# Mutating an antibody Fv against a DUF5659 protein

The target was a DUF5659 domain-containing protein from Geobacteraceae.

Target sequence: MTRPPEFQTTDLDLAAAIMTGTGKQPGAFRQPGQPLVAFEFKDDEATRAIILSYASGDLCQNVKRFAACRAWLYRQAKGVR

Starting Fv, with heavy (HC) and light (LC) chains each numbered sequentially: VH: QVQLVQSGAEVKKPGSSVKVSCKASGGIFSNYEISWVRQAPGQGLEYLGEVNPGLDFTNYNKKFKGRVTITADKSTSTAYMELSSLRSEDTAVYYCARETFYIGRYVKYEYYWGQGTMVTVSS VL: DVVMTQSPLSLPVTLGQPASISCRSSQSLVLANGNSLLNWFQQRPGQSPRRLIYKVSNRDSGVPDRFSGSGSGTDFTLKISRVEAEDVGVYYCMQASLDPNTFGQGTKLEIK

Backbone model:
């Protein structure tokens, strides 16, 4: 089975949550042929766990760390333009 | 035909608050970042913060922590900056600036400044 | 905060001659994707600022090609190949790569 090694999202909050919970930065910042800036992460167990908790509304994280990650990602997204 | 029109000049007492508006015309408001920058008389430019209404993102220069509130109203295409606990050193021209933030479809990358709003803090 | 240091602070230039303004940051402005959010603004007397250059070297729409930007990392330069009378004003670099956005002190360009 071949699956893309990357998870992509245009949701800044989800991207910040993945970064906060895993300690990983996005591997790439892209504007694919689509109009949205996408944050790319490895599609691994840690990332999937956060995605599931985020989607279910169960995710709890340190607010200051989340805010710092979110602000950092926002600035990276500005660089892609 | 993009314009950023700011509210008129204000004279304020120390300890009071001021709220400056910035109405954007042209384009889709949610596609832009609105930032606020001030310039004291004869001085350089200083960043206060920004809002991105499309992402519900707001950021503040921590130098002004607790004194600056930046908001946006999508229905009127207007951003606001409120500065509280005013001091004489807050006397400055306050500018809004609009930058295309590339979310979704992108057409033209632009950066515009409002005309500026003079805020004078005087006892 | 990232400190942006401009040099010179005062720049008298003869009409038709080149001008060069240096901007140095206290930290690298390189983002994860390799770009740097280093901008140059011009403020003519009595006017709001106007962006000239974004992302180090990209001219904004309507900016004459006598303006160019270059640099990387922490060292950046704005050049005017041939100064014209309408170029009088104050020039600011600004970085948006690191929170908070910070400006240089400004360089006042005057005609001799």
């Amino acid at each position: 089975m071949t699956r893309p090694p990357e998870f992509q999202t245009t949701d800044l909050d989800l991207a910040a949550a993945i970064m906060t919970g895993t300690g990983k930065q996005p591997g790439a910042f892209r504007q694919p042929g689509q109009p949205l800036v996408a944050f790319e992460f490895k599609d691994d167990e840690a990332t999937r766990a956060i995605i599931l908790s985020y989607a279910s509304g169960d995710l709890c994280q340190n607010v200051k760390r989340f805010a710092a990650c979110r602000a950092w990602l926002y600035r990276q997204a500005k660089g892609v333009r | 035909q993009v314009q950023l029109v700011q509210s008129g000049a204000e004279v304020k007492k120390p300890g009071s608050s001021v709220k400056v508006s910035c109405k954007a015309s042209g384009g889709i408001f949610s596609n832009y970042e609105i930032s606020w920058v001030r310039q004291a008389p004869g001085q350089g430019l200083e960043y206060l913060g920004e809002v991105n209404p499309g992402l519900d993102f707001t950021n503040y220069n921590k130098k002004f922590k607790g004194r600056v509130t930046i908001t946006a109203d999508k229905s009127t295409s207007t951003a606001y900056m409120e500065l509280s606990s005013l001091r004489s050193e807050d006397t400055a021209v306050y500018y809004c600036a609009r930058e295309t933030f590339y979310i979704g479809r992108y057409v033209k990358y632009e950066y515009y400044w409002g005309q500026g709003t003079m805020v004078t803090v005087s006892s | 905060d990232v400190v942006m240091t401009q040099s010179p602070l005062s720049l008298p230039v003869t009409l038709g001659q080149p001008a060069s303004i240096s901007c140095r940051s206290s930290q690298s402005l390189v983002l994860a994707n390799g770009n740097s959010l280093l901008n140059w603004f011009q403020q003519r007397p009595g006017q709001s600022p106007r962006r000239l250059i974004y992302k180090v070297s990209n001219r904004d729409s309507g900016v004459p090609d006598r303006f160019s930007g270059s640099g990387s990392g922490t060292d950046f330069t704005l050049k005017i190949s041939r100064v014209e009378a309408e170029d009088v004003g104050v020039y600011y670099c600004m970085q948006a790569s690191l929170d908070p956005n910070t400006f240089g002190q400004g360089t006042k360009l005057e005609i001799k």

None of these binders was made or assayed, so all structures and binding effects are predictions.

## Round 1: HC glutamate 33 to tyrosine, LC leucine 37 to lysine

For this double variant, predicted affinity declined sharply. HC Glu33 had hydrogen-bonded to target Tyr74 and formed a salt bridge with target Lys78, against which LC Leu37 packed. No reliable complex emerged, but removing an acid and adding a positive charge beside that lysine were both plausible causes.

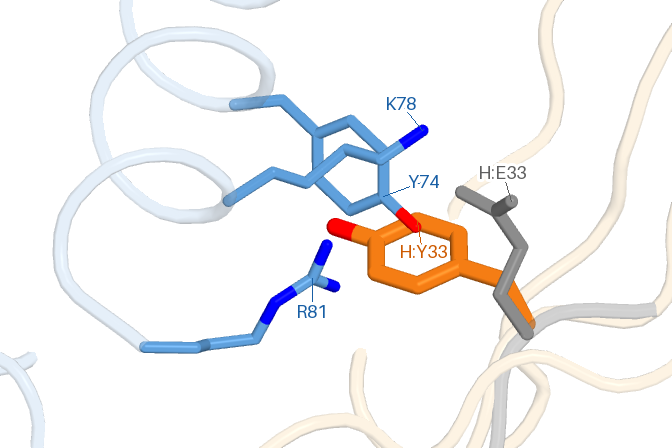
HC glutamate 33 (gray) to tyrosine (orange), laid onto the earlier pose, with target Tyr74, Lys78 and Arg81 (blue). The close-ups each come from a single predicted structure, whose polar contacts are dashed; the description keeps to bonds found in a majority of the models.

## Round 2: HC asparagine 52 to arginine, HC threonine 100 to arginine

In the presence of both arginines, modelled binding appeared diminished. HC Arg52 still touched target Tyr74 but lacked the asparagine's hydrogen bond, while HC position 100 lost its backbone bond to target Arg81. Extra positive charge probably suited this basic surface poorly.

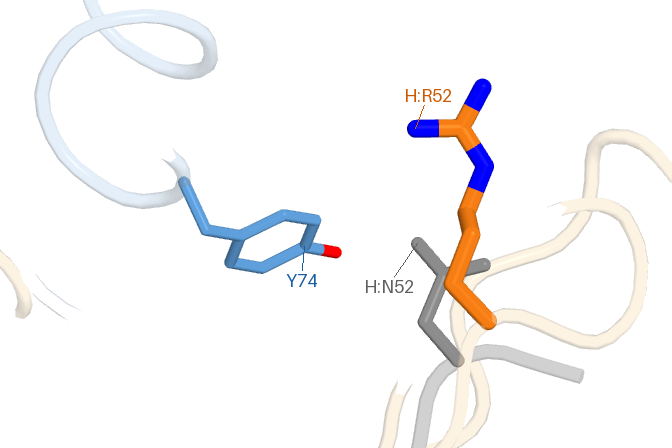
HC asparagine 52 to arginine, with target Tyr74.

## Round 3: HC glutamate 33 to methionine, HC arginine 105 to phenylalanine

Predicted binding after these mutations was far weaker, and the binder could not be placed with confidence. HC Arg105 had only grazed target Pro35, so the likelier cause was losing the HC Glu33 carboxylate, whose bonds to target Tyr74 and Lys78 methionine could not reproduce.

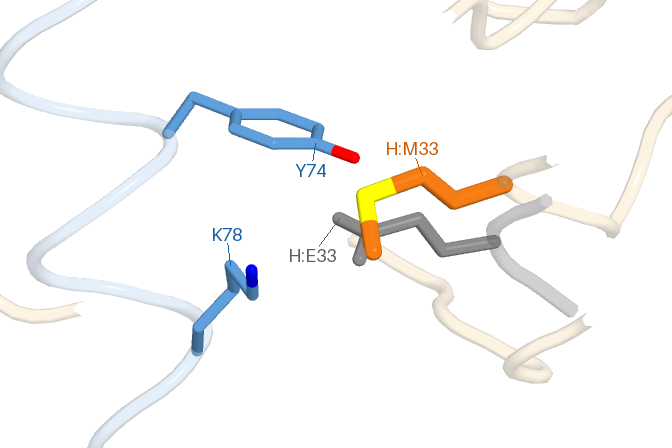
HC glutamate 33 to methionine, with target Tyr74 and Lys78.

## Round 4: HC aspartate 56 to glycine, HC glutamate 99 to lysine

Engineered into the incumbent, still the starting design, this pair greatly loosened predicted binding. HC Asp56 had bonded through its backbone to target Arg70, and HC Glu99 had formed a salt bridge with target Arg81. The charge reversal may have turned attraction into repulsion, though no dependable structure was available to show it.

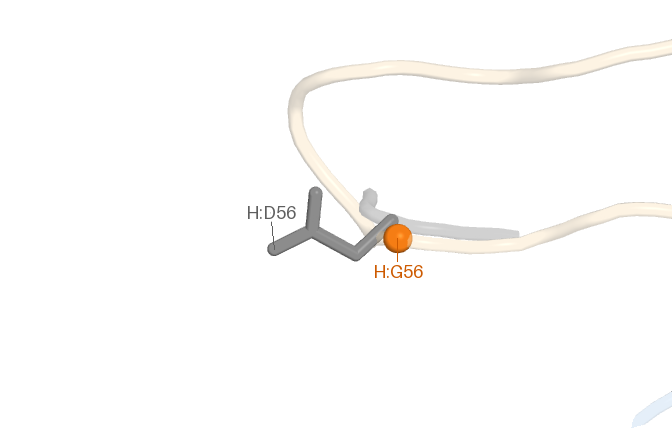
HC aspartate 56 to glycine, with no target residue near enough to draw.

## Round 5: HC phenylalanine 57 to methionine

Carrying HC Met57, the binder was predicted to attach less firmly. Methionine met the same target residues, Arg70, Ala71 and Tyr74, but neighbouring HC Asp56 lost its backbone bond to that arginine. A rigid ring probably supported this patch better than a flexible chain.

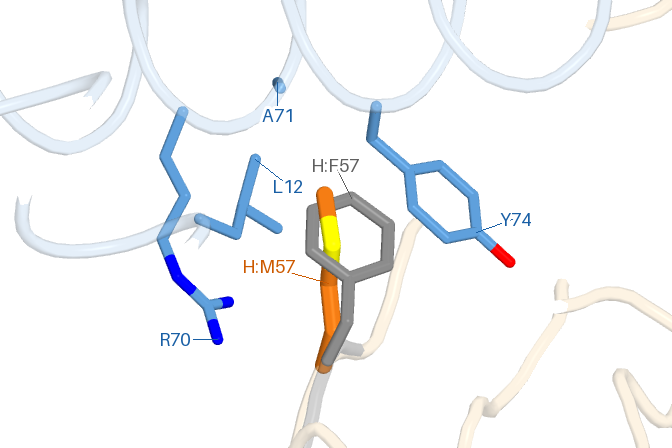
HC phenylalanine 57 to methionine, with target Leu12, Arg70, Ala71 and Tyr74.

## Round 6: HC arginine 105 to aspartate, HC tyrosine 109 to arginine

With these mutations, affinity was expected to stay about level. HC Tyr109 had packed against and hydrogen-bonded to target Arg81; its replacement bonded to that residue's backbone, while HC Asp105 made no lasting contact. A new salt bridge from HC Glu99 to target Lys78 may have offset two lost backbone bonds to target Arg70. Neither mutation was kept.

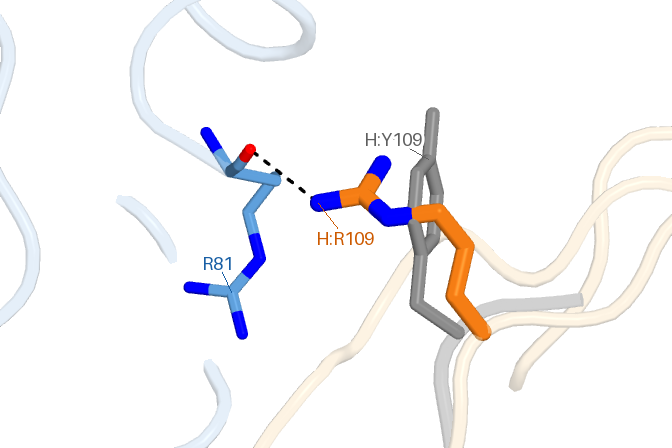
HC tyrosine 109 to arginine, with target Arg81.

## Round 7: HC asparagine 52 to methionine, HC glycine 104 to phenylalanine

For this variant, computed affinity declined. Like arginine before it, HC Met52 lay against target Tyr74 without a hydrogen bond, and HC Phe104 found no stable partner. Backbone bonds to target Arg70 also disappeared. This suggested a preference for a small polar residue at HC position 52, although neither round isolated it.

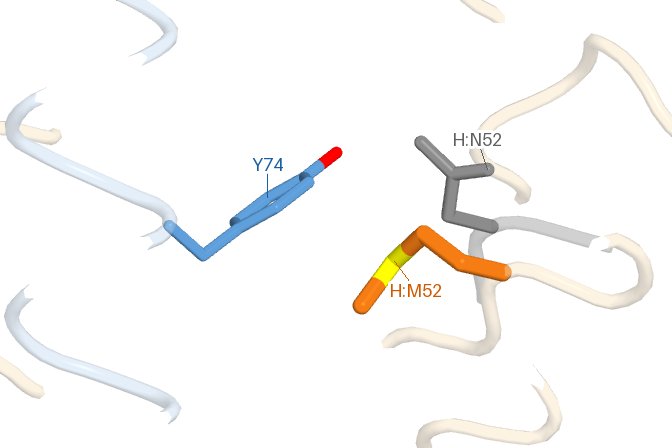
HC asparagine 52 to methionine, with target Tyr74.

## Round 8: HC glycine 104 to valine

Predicted binding after this mutation was about the same. The glycine had brushed target Leu36, whereas valine rested against target Pro35, and HC Ile103 reached target Arg30. This extra loop packing brought no evident benefit, and the incumbent stayed.

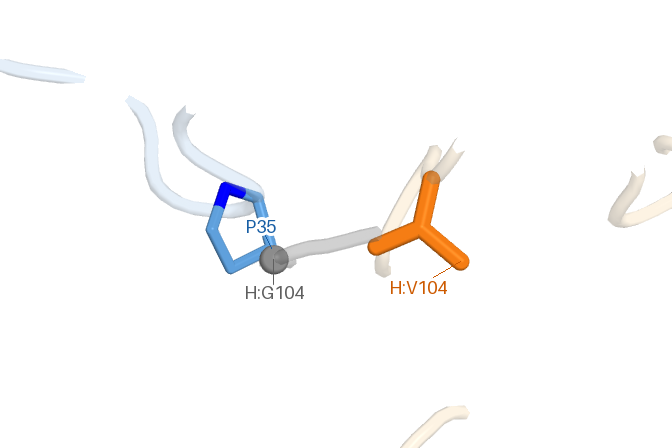
HC glycine 104 to valine, with target Pro35 and the old binder laid onto the new pose.

## Round 9: HC phenylalanine 101 to lysine, LC leucine 31 to valine

Engineered into the incumbent, these mutations roughly preserved predicted binding. LC Val31 maintained the packing against target Gln76. HC Lys101 gave up the ring's contacts with target Tyr74 and Lys78 and sat near the like-charged target Arg30. The pose shifted, perhaps compensating: HC Glu33 paired with target Arg81, and HC Glu50 took over hydrogen bonding to target Tyr74. The pair was not retained.

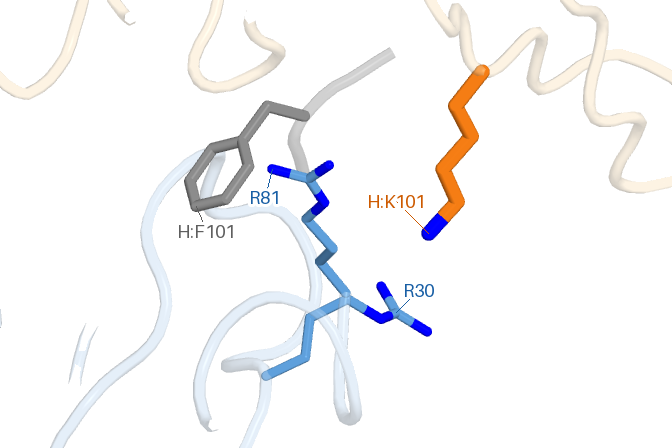
HC phenylalanine 101 to lysine, with target Arg30 and Arg81 and the old binder laid onto the new pose.

## Round 10: LC alanine 32 to serine, LC lysine 55 to tyrosine

In the presence of LC Ser32 and LC Tyr55, modelled binding appeared enhanced. The serine traded packing against target Trp72 for an additional hydrogen bond to target Gln76. Where the lysine had bonded to the backbone of target Arg81, tyrosine bonded to that of target Lys78 and lay against target Gly79 and Arg81. Removing a positive charge here may also have helped, though the two contributions could not be separated. This variant became the incumbent.

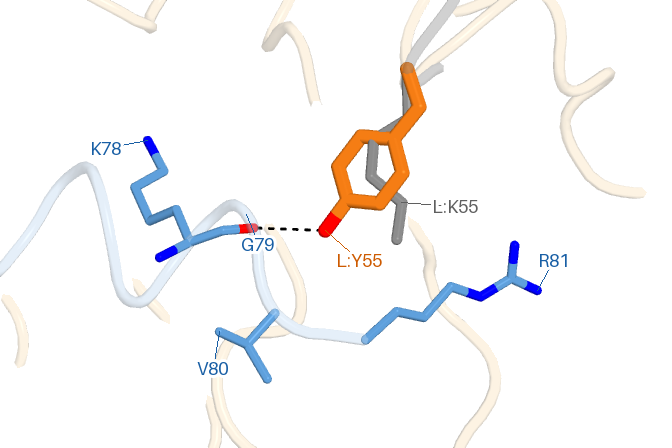
LC lysine 55 to tyrosine, with target Lys78, Gly79, Val80 and Arg81.

## Round 11: LC tyrosine 54 to glutamate

Carrying LC Glu54, the binder was predicted to attach less firmly. The framework tyrosine had hydrogen-bonded to target Arg81, but the shorter glutamate held no consistent contact, and HC Phe57 lost packing against target Leu12 and Arg70. Complementary charge was apparently insufficient without suitable geometry.

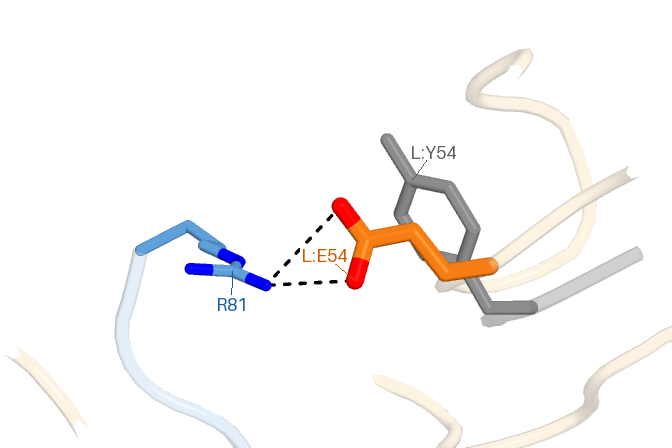
LC tyrosine 54 to glutamate, with target Arg81.

## Round 12: HC leucine 55 to tryptophan

With HC Trp55, affinity was expected to stay roughly put. Leucine had packed only against target Tyr74; tryptophan also reached target Leu12, Phe39 and Ala77 and bonded to the backbone of target Thr10. These richer contacts did not explain the flat result, and the mutation was dropped.

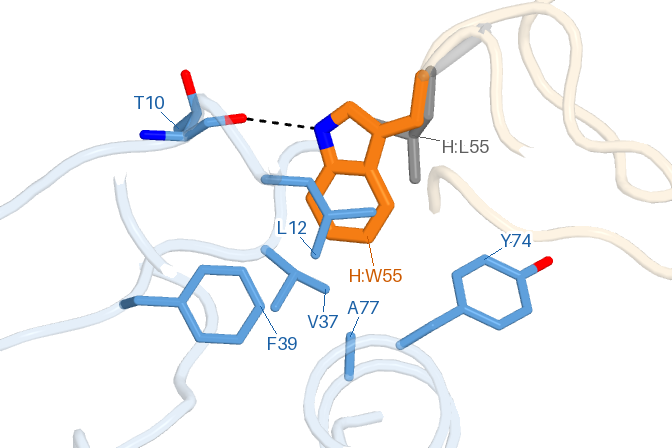
HC leucine 55 to tryptophan, with target Thr10, Leu12, Phe39, Tyr74 and Ala77.

## Round 13: HC leucine 55 to tyrosine, LC tyrosine 55 to lysine

For this variant, predicted affinity held about steady. HC Tyr55 added packing against target Leu12 and Leu36 and a hydrogen bond to the backbone of target Val37. The restored LC Lys55 regained its old bond but surrendered the ring's contacts with target Lys78, Gly79 and Arg81. A gain and a loss may have cancelled, and the incumbent stood.

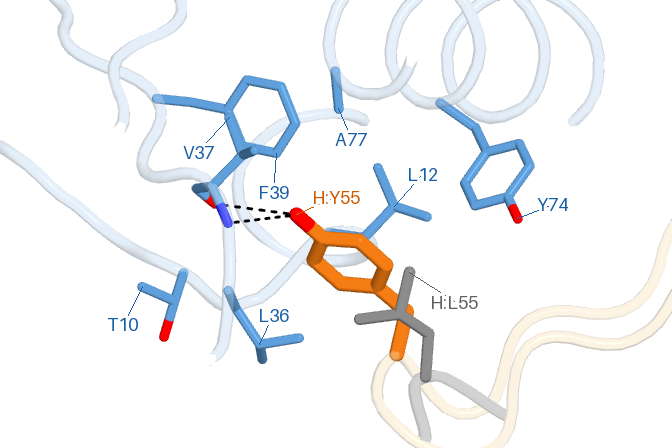
HC leucine 55 to tyrosine, with target Leu12, Leu36, Val37 and Tyr74.

## Round 14: HC asparagine 52 to aspartate, LC aspartate 99 to glycine

Computed binding after these mutations was weaker. HC Asp52 preserved both the hydrogen bond and the packing with target Tyr74. LC Gly99, however, scarcely reached target Arg75, with which the original aspartate had formed a salt bridge. That missing bridge was the likelier cause.

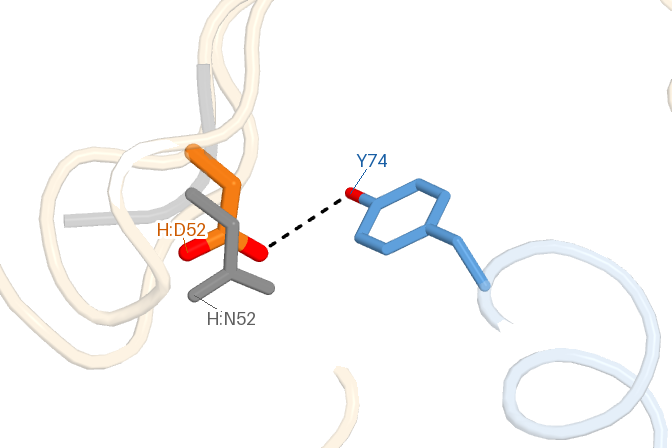
HC asparagine 52 to aspartate, with target Tyr74.

## Round 15: HC leucine 55 to tyrosine, HC phenylalanine 57 to tyrosine

Engineered into the incumbent, the two tyrosines tightened predicted binding. HC Tyr55 again spanned target Leu12, Leu36 and Tyr74 and bonded to the backbone of target Val37. HC Tyr57 kept a ring against target Leu12, Arg70 and Tyr74, though it left Ala71. With LC Tyr55 present this time, the HC Tyr55 contacts may have yielded a net gain, but HC Tyr57 could also have contributed. Both mutations were carried forward.

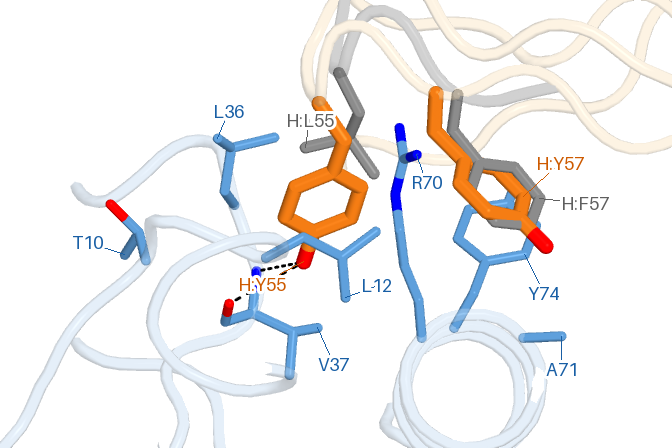
HC leucine 55 and phenylalanine 57 to tyrosine, with target Leu12, Leu36, Val37, Arg70 and Tyr74.

## Round 16: LC tyrosine 54 to histidine

Carrying LC His54, the binder was predicted to attach more firmly. By now the tyrosine only skimmed target Arg81, and histidine made no persistent contact itself. However, LC Asn35 and LC Asn58 gained hydrogen bonds to that arginine, and HC Tyr57 reached target Ala71. The benefit seemed indirect, and smaller size alone was a doubtful explanation, given the earlier glutamate result. Histidine joined the incumbent.

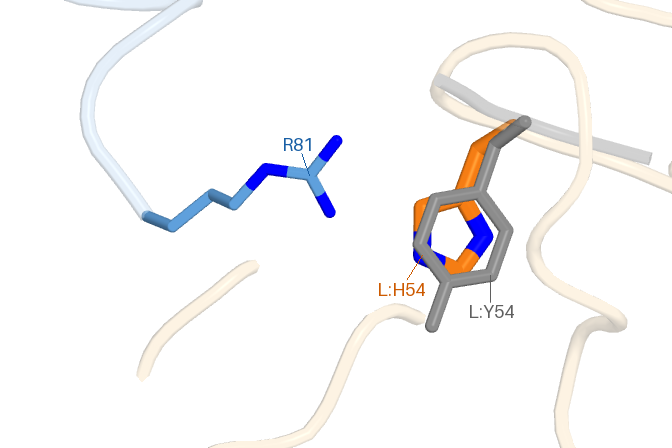
LC tyrosine 54 to histidine, with target Arg81.

## Round 17: LC serine 32 to glutamine

With LC Gln32, affinity was expected to remain much the same. Like the incumbent's serine, it touched target Trp72 and bonded through its backbone to target Gln76. Its side-chain hydrogen bond moved from target Gln76 to Gln25, apparently an even exchange, and serine stayed.

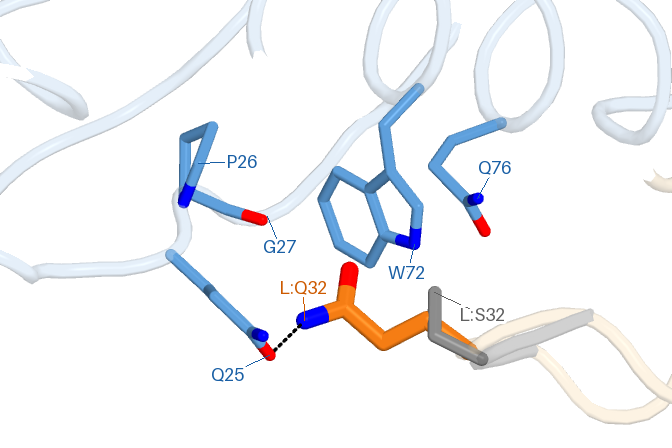
LC serine 32 to glutamine, with target Gln25, Trp72 and Gln76.

## The final design

The best design came from round 16, with a confidently modelled interface and far better predicted binding than the start. It combined HC leucine 55 to tyrosine, HC phenylalanine 57 to tyrosine, LC alanine 32 to serine, LC tyrosine 54 to histidine and LC lysine 55 to tyrosine.

Final sequence: VH: QVQLVQSGAEVKKPGSSVKVSCKASGGIFSNYEISWVRQAPGQGLEYLGEVNPGYDYTNYNKKFKGRVTITADKSTSTAYMELSSLRSEDTAVYYCARETFYIGRYVKYEYYWGQGTMVTVSS VL: DVVMTQSPLSLPVTLGQPASISCRSSQSLVLSNGNSLLNWFQQRPGQSPRRLIHYVSNRDSGVPDRFSGSGSGTDFTLKISRVEAEDVGVYYCMQASLDPNTFGQGTKLEIK

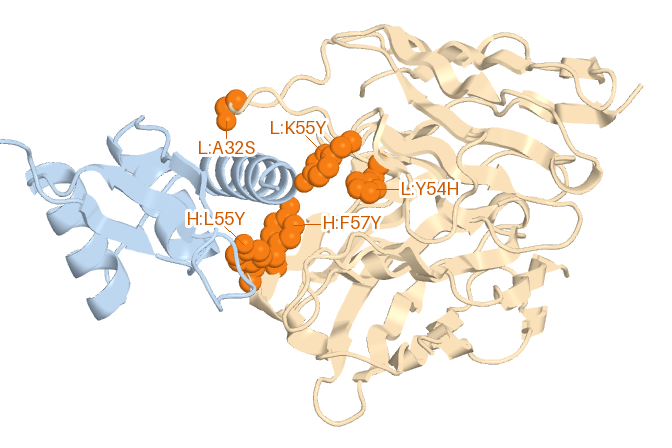
The final complex, with the target pale blue, the binder pale orange and side chains differing from the start as orange spheres.

## What the target wants from a binder

The predictions favored acids placed against the target's basic helix: HC Glu33 and HC Glu99 at target Lys78, and HC Glu50 and LC Asp99 at target Arg75. They also favored small hydrogen-bonding residues, with HC Asn52 at target Tyr74, LC Ser32 at target Gln76, and LC Asn35 and LC Asn58 at target Arg81, apparently assisted by LC His54.

Around this polar core, they favored tyrosines at HC positions 55 and 57, covering target Leu12 and Tyr74, and at LC position 55, against target Gly79 and Arg81. They disfavored variants that removed salt-bridging acids, lost the hydrogen bond at HC position 52, replaced the ring at HC position 57 with methionine or put glutamate at LC position 54. No variant with added positive charge improved predicted binding, and extra contacts alone did not ensure a gain.